Researcher: How does a nanobody grip a site where a loop with exposed backbone and an acidic side chain lies beside a hydrophobic helical patch? The target is archaeal small ribosomal subunit protein eS17.

Target sequence: MGTVRERAIKRVAYKLVKQYPDLWTEDFEHNKMILSQIAEIKSKVYRNRIAGYITRLKVRERQGTLV

Starting nanobody, numbered sequentially along the chain: QVQLVESGGGLVQAGDSLRLSCAASGRTSGILNLGWFRQALGKEREFVAVIDLVKQSTYYTDSVKGRFTISRDNAKNTVYLQMNSLKPEDTAVYYCARSLKLIKSLRGLDSDMDYWGQGTQVTVSS

Folding the sequences together gives this model.
């Protein structure tokens, strides 16, 4: 679903991965913890969605490397 | 698998400068801090300098403040330690290290490091 909020979540996640290339992993709980250290996101739902997308980007990065 | 290799050590005279390099190989993710430690003969390993990648800040042990500078290549695979105004007391094997953990305290920071280099000798004669 390509809502305005979903597009914003993806944009924020992509920006954070580029801005902090070393910090993120394929572990959602790790990425959630890191996100809470570097960004103030008041909505838990929104934060969790951003962390979830960051995690998927890192998994895709590994899979793309292995292909 | 991360391998860290230090270089740039040697024998110098008091007052001289040296620049240590730490090259990393292999792919890593989740690196939260990068640091330098040293161990003098017969002494315990001690913290020298660290970059906290989460807070984007640097910390130094008191005895090197103002003389040593830790820095990082934009490529992020190489960390440097610029050592100015060297003293005989700086004589030690210098190790680079990286951690997957948040910095909780500078005391005991070495126990939080996940990857270590083999070390490079720095000897400062008077």

Modeller: All structures and outcomes here are computer predictions of binding, not measurements. At the start, binder G30 and I31 form backbone hydrogen bonds with the target loop, while binder L53, R72 and K76 gather around target D22. Binder L32, V54 and L102 cover the hydrophobic patch of target L23, M33 and I34.

Researcher: What does L102R do in CDR3?

Modeller: It ranks worse than the starting design, our reference. Leucine rests against target M33, whereas the arginine variant has no reliable placement. A charge probably suits this nonpolar contact poorly.

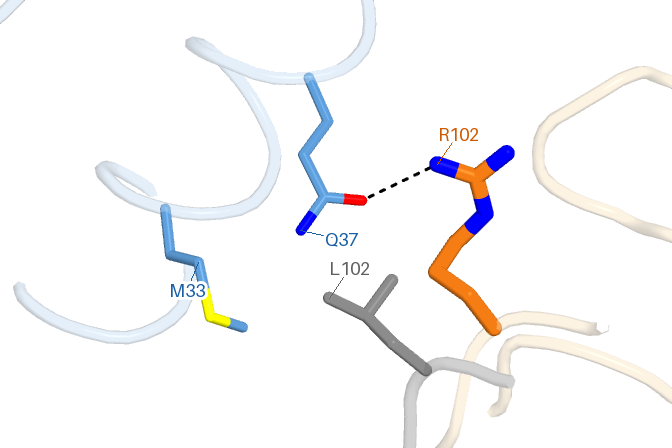
L102R near target M33 and Q37, with the old side chain gray, the new one orange and target residues blue. The close-ups each come from a single predicted structure, whose polar contacts are dashed; the discussion ignores those that don't recur across predictions.

Researcher: And V54S, in CDR2?

Modeller: This substitution is predicted to weaken binding. Valine contacts target L23, and with serine the binding geometry becomes uncertain. A small polar side chain presumably cannot replace that hydrophobic surface.

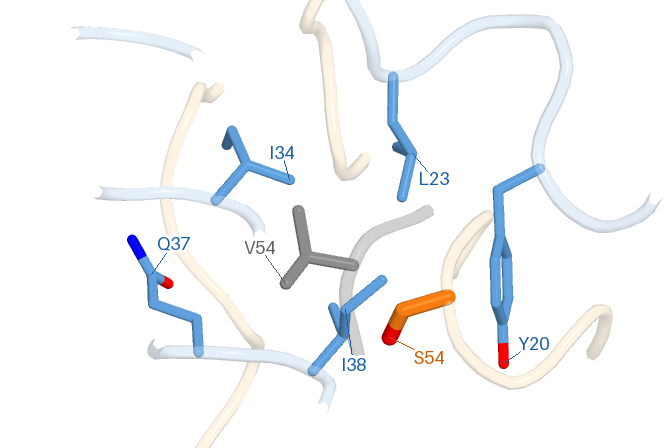
V54S with target Y20, L23, I34, Q37 and I38.

Researcher: What about L102M?

Modeller: It is predicted to be tolerated, ranking about level, so the reference keeps leucine. Methionine lies against target Q37 instead of M33, suggesting that another uncharged, flexible chain can find a comparable contact.

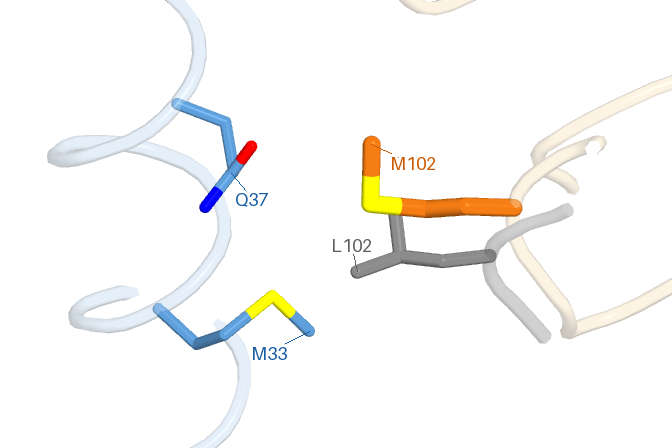
L102M beside target M33 and Q37.

Researcher: How does G30W in CDR1 fare?

Modeller: It is expected to hurt. Glycine hydrogen-bonds to the backbone of target D22 and W24, and no convincing complex emerges with tryptophan. Such a close backbone approach may leave no room for a large ring.

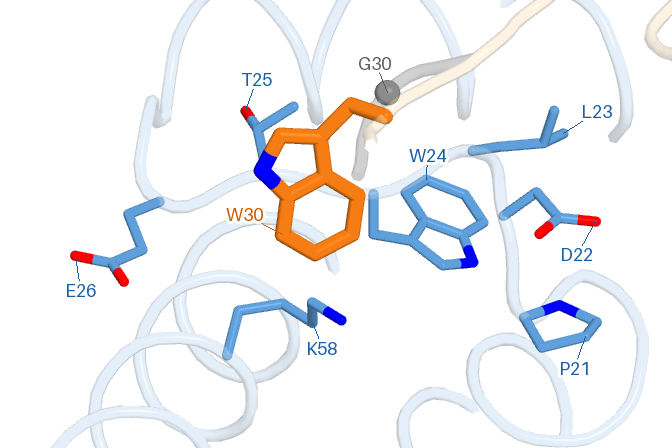
G30W laid onto the earlier design's pose, with target P21 through E26 and K58.

Researcher: And next door, I31Y?

Modeller: That ranks better and becomes the reference. Isoleucine makes a backbone hydrogen bond to target D22, while tyrosine only grazes D22 and L23. The gains appear elsewhere: binder K76 forms a salt bridge with target D22, and the backbones of binder G30 and L100 bond to target H30 and Q37, respectively. Tyrosine may act indirectly, by changing how the loops sit.

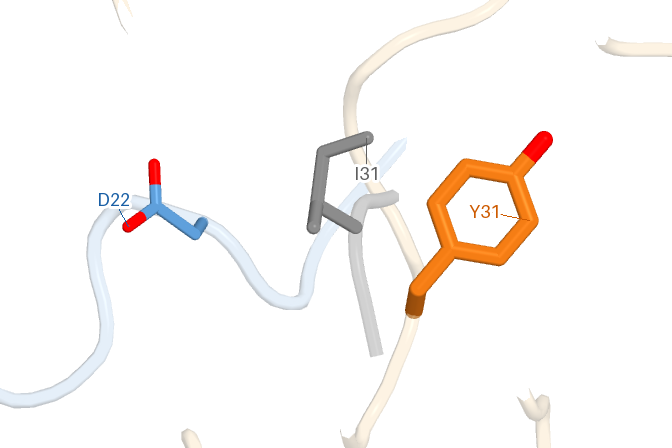
I31Y beside target D22.

Researcher: With Y31 in place, what does V54M do?

Modeller: It is predicted to be severely damaging. Valine meets target L23, but the methionine variant cannot be placed with confidence. Since both are hydrophobic, length or shape probably matters too.

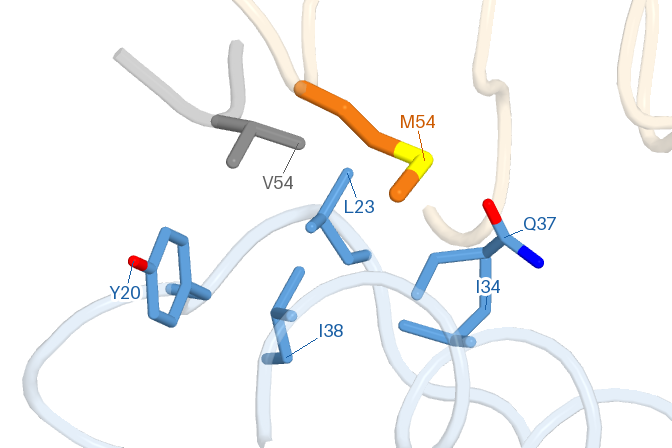
V54M among target Y20, L23, I34, Q37 and I38.

Researcher: And V54I?

Modeller: It ranks worse. The contact moves from target L23 to I34 and I38. Binder S29 gains contact with target D22, but binder L32 loses target L23, and binder L100 and L102 lose their backbone bonds to target Q37. One extra carbon seems enough to shift the wider interface.

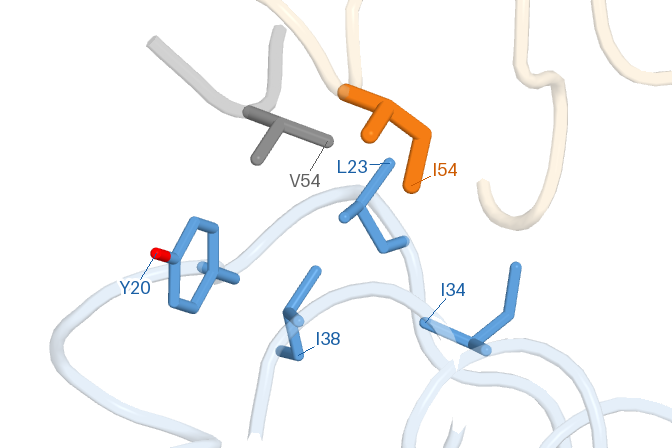
V54I with target Y20, L23, I34 and I38.

Researcher: What happens with S29E in CDR1?

Modeller: It is predicted to strengthen binding and joins the reference. Serine only brushes target D22, W24 and T25, whereas glutamate reaches target K58 to form a salt bridge. That attraction apparently outweighs the like charge of target E61 nearby.

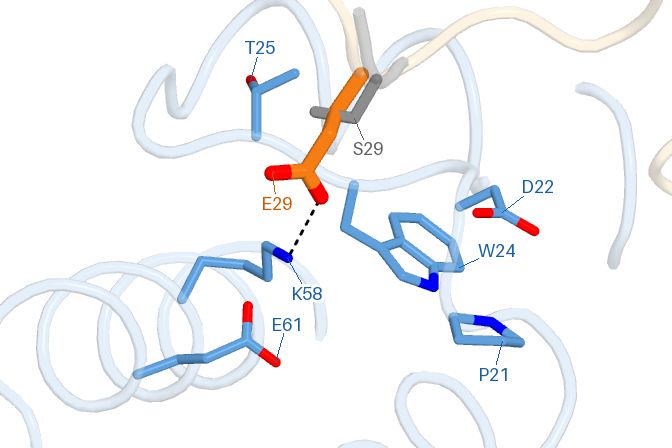
S29E with target D22, W24, T25, K58 and E61.

Researcher: What if Y31I now restores the original residue?

Modeller: The variant ranks far worse, so tyrosine stays despite its faint contacts. Isoleucine recovers the backbone bond to target D22, but binder G30 loses its bond to target H30, and binder V54 and K76 lose packing against target I38 and D22, respectively. Binder E29 presses against target K58 but also nears acidic E26. This supports an indirect role for tyrosine.

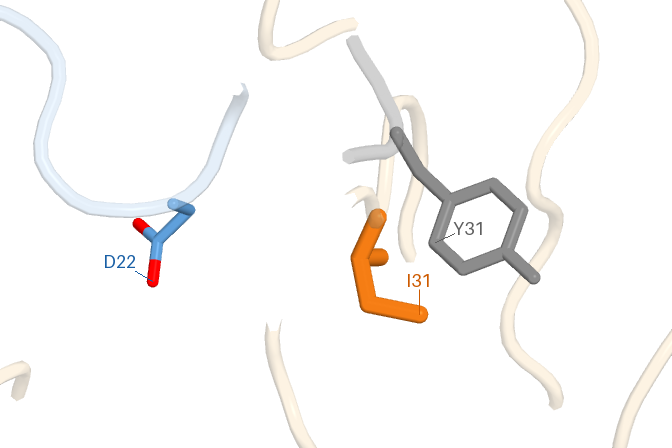
Y31I beside target D22.

Researcher: How about E29L?

Modeller: It is expected to hurt badly. Leucine cannot form glutamate's salt bridge with target K58, and no dependable arrangement is found. Charge is probably what makes glutamate useful here.

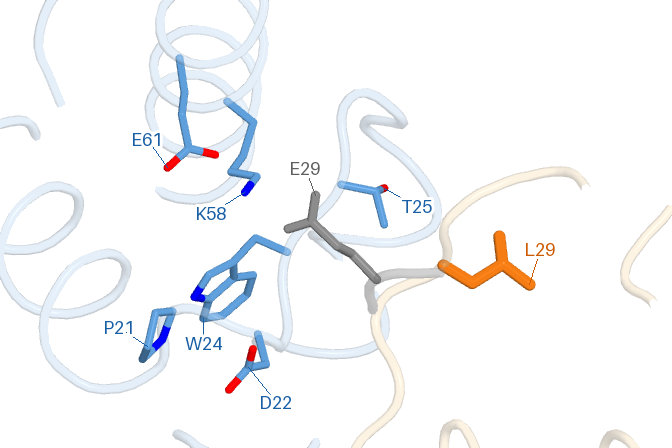
E29L laid onto the earlier design's pose, with target D22, W24, T25, K58 and E61.

Researcher: Back in CDR2, what of V54T?

Modeller: It is predicted to weaken binding. In this reference valine nestles against target L23 and I38, while threonine only skims them and Y20. The two side chains have similar shapes, so trading a methyl for a hydroxyl is the likely cost.

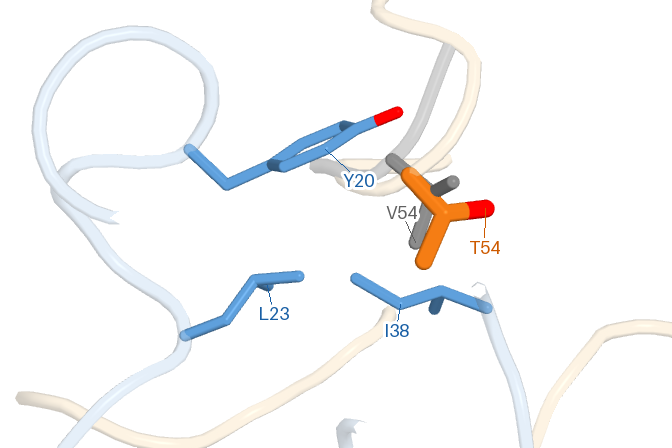
V54T near target Y20, L23 and I38.

Researcher: What does L32E do in CDR1?

Modeller: It is predicted to be highly damaging. Leucine sits against target L23 and I34, and the glutamate variant has no trustworthy binding mode. Burying a charge there would probably strip away its water without supplying a partner.

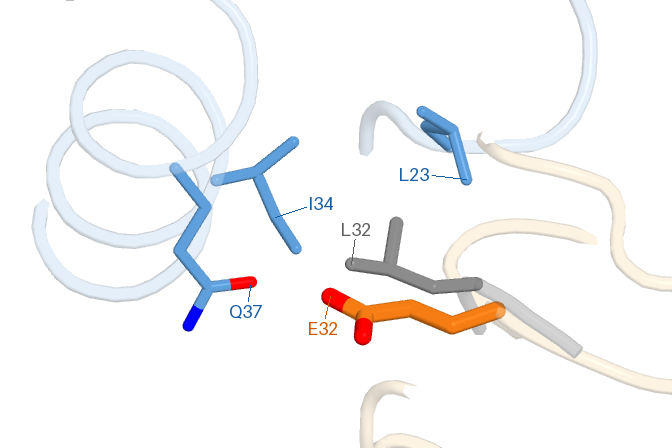
L32E with target L23, I34 and Q37.

Researcher: And L32G?

Modeller: That also ranks far worse, with the complex again uncertain. Glycine adds no charge but leaves nothing to cover target L23 and I34, and may loosen the loop. Leucine's nonpolar bulk itself appears to matter.

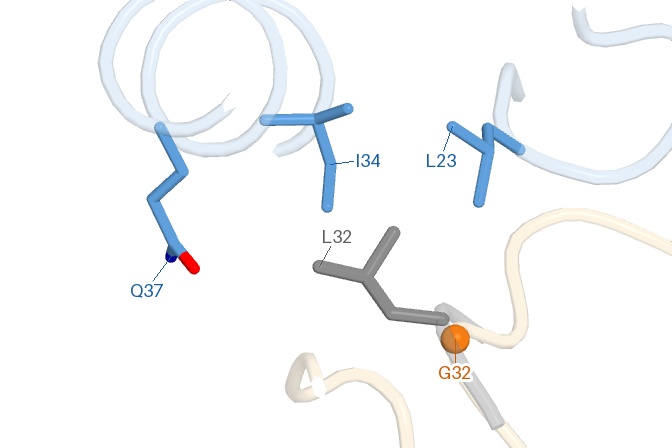
L32G with target L23, I34 and Q37.

Researcher: What about L100R in CDR3?

Modeller: It is predicted to weaken binding greatly. Leucine contacts target M33 and bonds through its backbone to target Q37. Arginine makes no consistent contact, and binder L102 also loses its backbone bond to target Q37, suggesting that the disturbance spreads along CDR3.

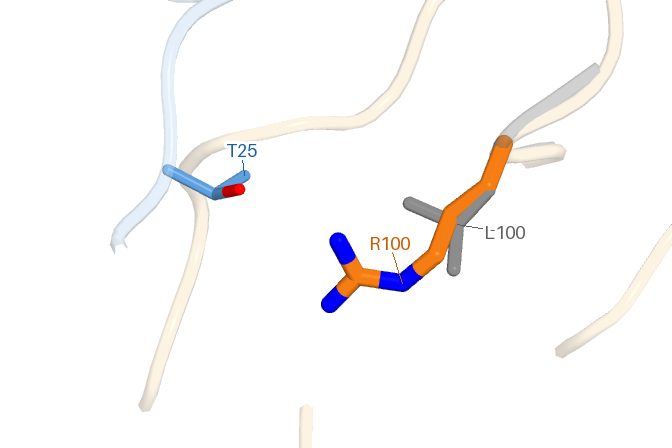
L100R with the old binder laid onto the new pose, showing target T25.

Researcher: And R27Q in CDR1?

Modeller: It is predicted to be advantageous and is carried forward. Arginine lightly touches target T25 and H30, and glutamine just brushes T25. These sparse contacts do not explain the gain.

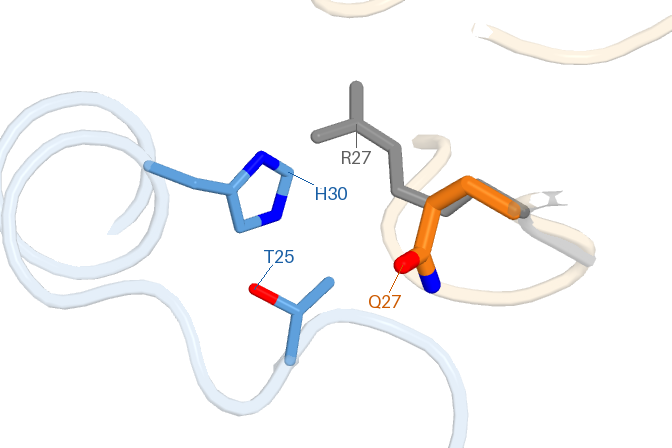
R27Q near target T25 and H30.

Researcher: How does Y31V compare with that reference?

Modeller: It ranks far worse. Although tyrosine hardly meets target D22 and L23, the valine variant lacks a reliable placement. Like isoleucine, valine is beta-branched and may support the loop's shape less well.

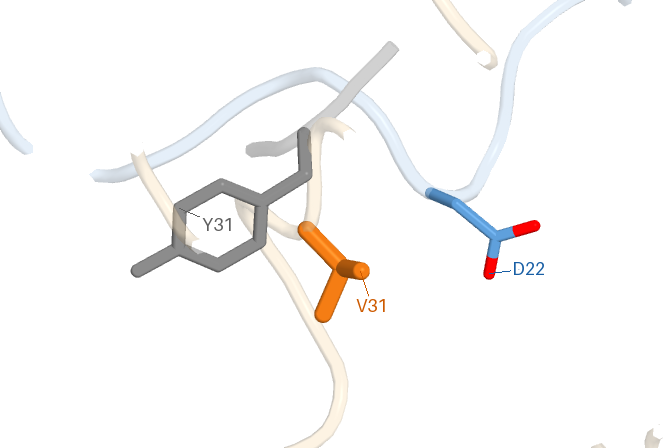
Y31V beside target D22.

Researcher: What does L53I do in CDR2?

Modeller: It is expected to hurt considerably. Leucine lies against target D22, whereas isoleucine contacts target L23, and binder K76 loses its salt bridge to target D22. Moving the side chain's branch point may upset the arrangement around that aspartate.

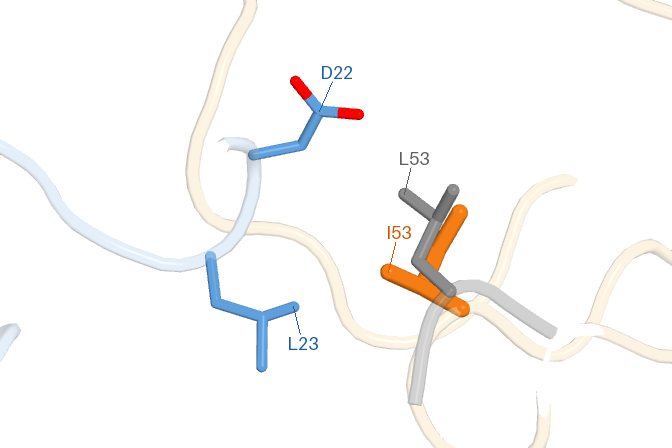
L53I with target D22 and L23.

Researcher: Which design is best overall?

Modeller: The one carrying R27Q, S29E and I31Y. It ranks far better than the start, and its predicted interface is moderately confident.

Final sequence: QVQLVESGGGLVQAGDSLRLSCAASGQTEGYLNLGWFRQALGKEREFVAVIDLVKQSTYYTDSVKGRFTISRDNAKNTVYLQMNSLKPEDTAVYYCARSLKLIKSLRGLDSDMDYWGQGTQVTVSS

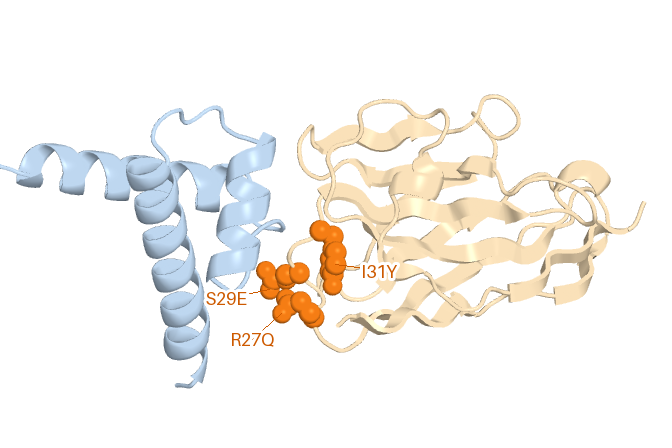
The whole final complex, with the target pale blue, the binder pale orange and side chains that differ from the start as orange spheres.

Researcher: So what does this target want from a binder?

Modeller: The predictions favor closely fitted hydrophobic side chains: binder L32 against target L23 and I34, compact V54 against target I38, and L100 against target M33. Binder position 102 accepts leucine or methionine.

They also favor well-placed polar contacts. Binder E29 pairs with target K58, and framework R72 and K76 pair with target D22, with binder L53 alongside, though no variant tests those framework residues. The backbone of binder G30 bonds to target D22 and H30, and the CDR3 backbone to target Q37. Binder Y31 and Q27 are preferred despite little direct contact.

In the binder, the predictions argue against glutamate or glycine at 32, arginine at 100 or 102, leucine at 29, a bulky ring at 30, beta-branched residues at 31 or 53, and larger or more polar replacements for V54.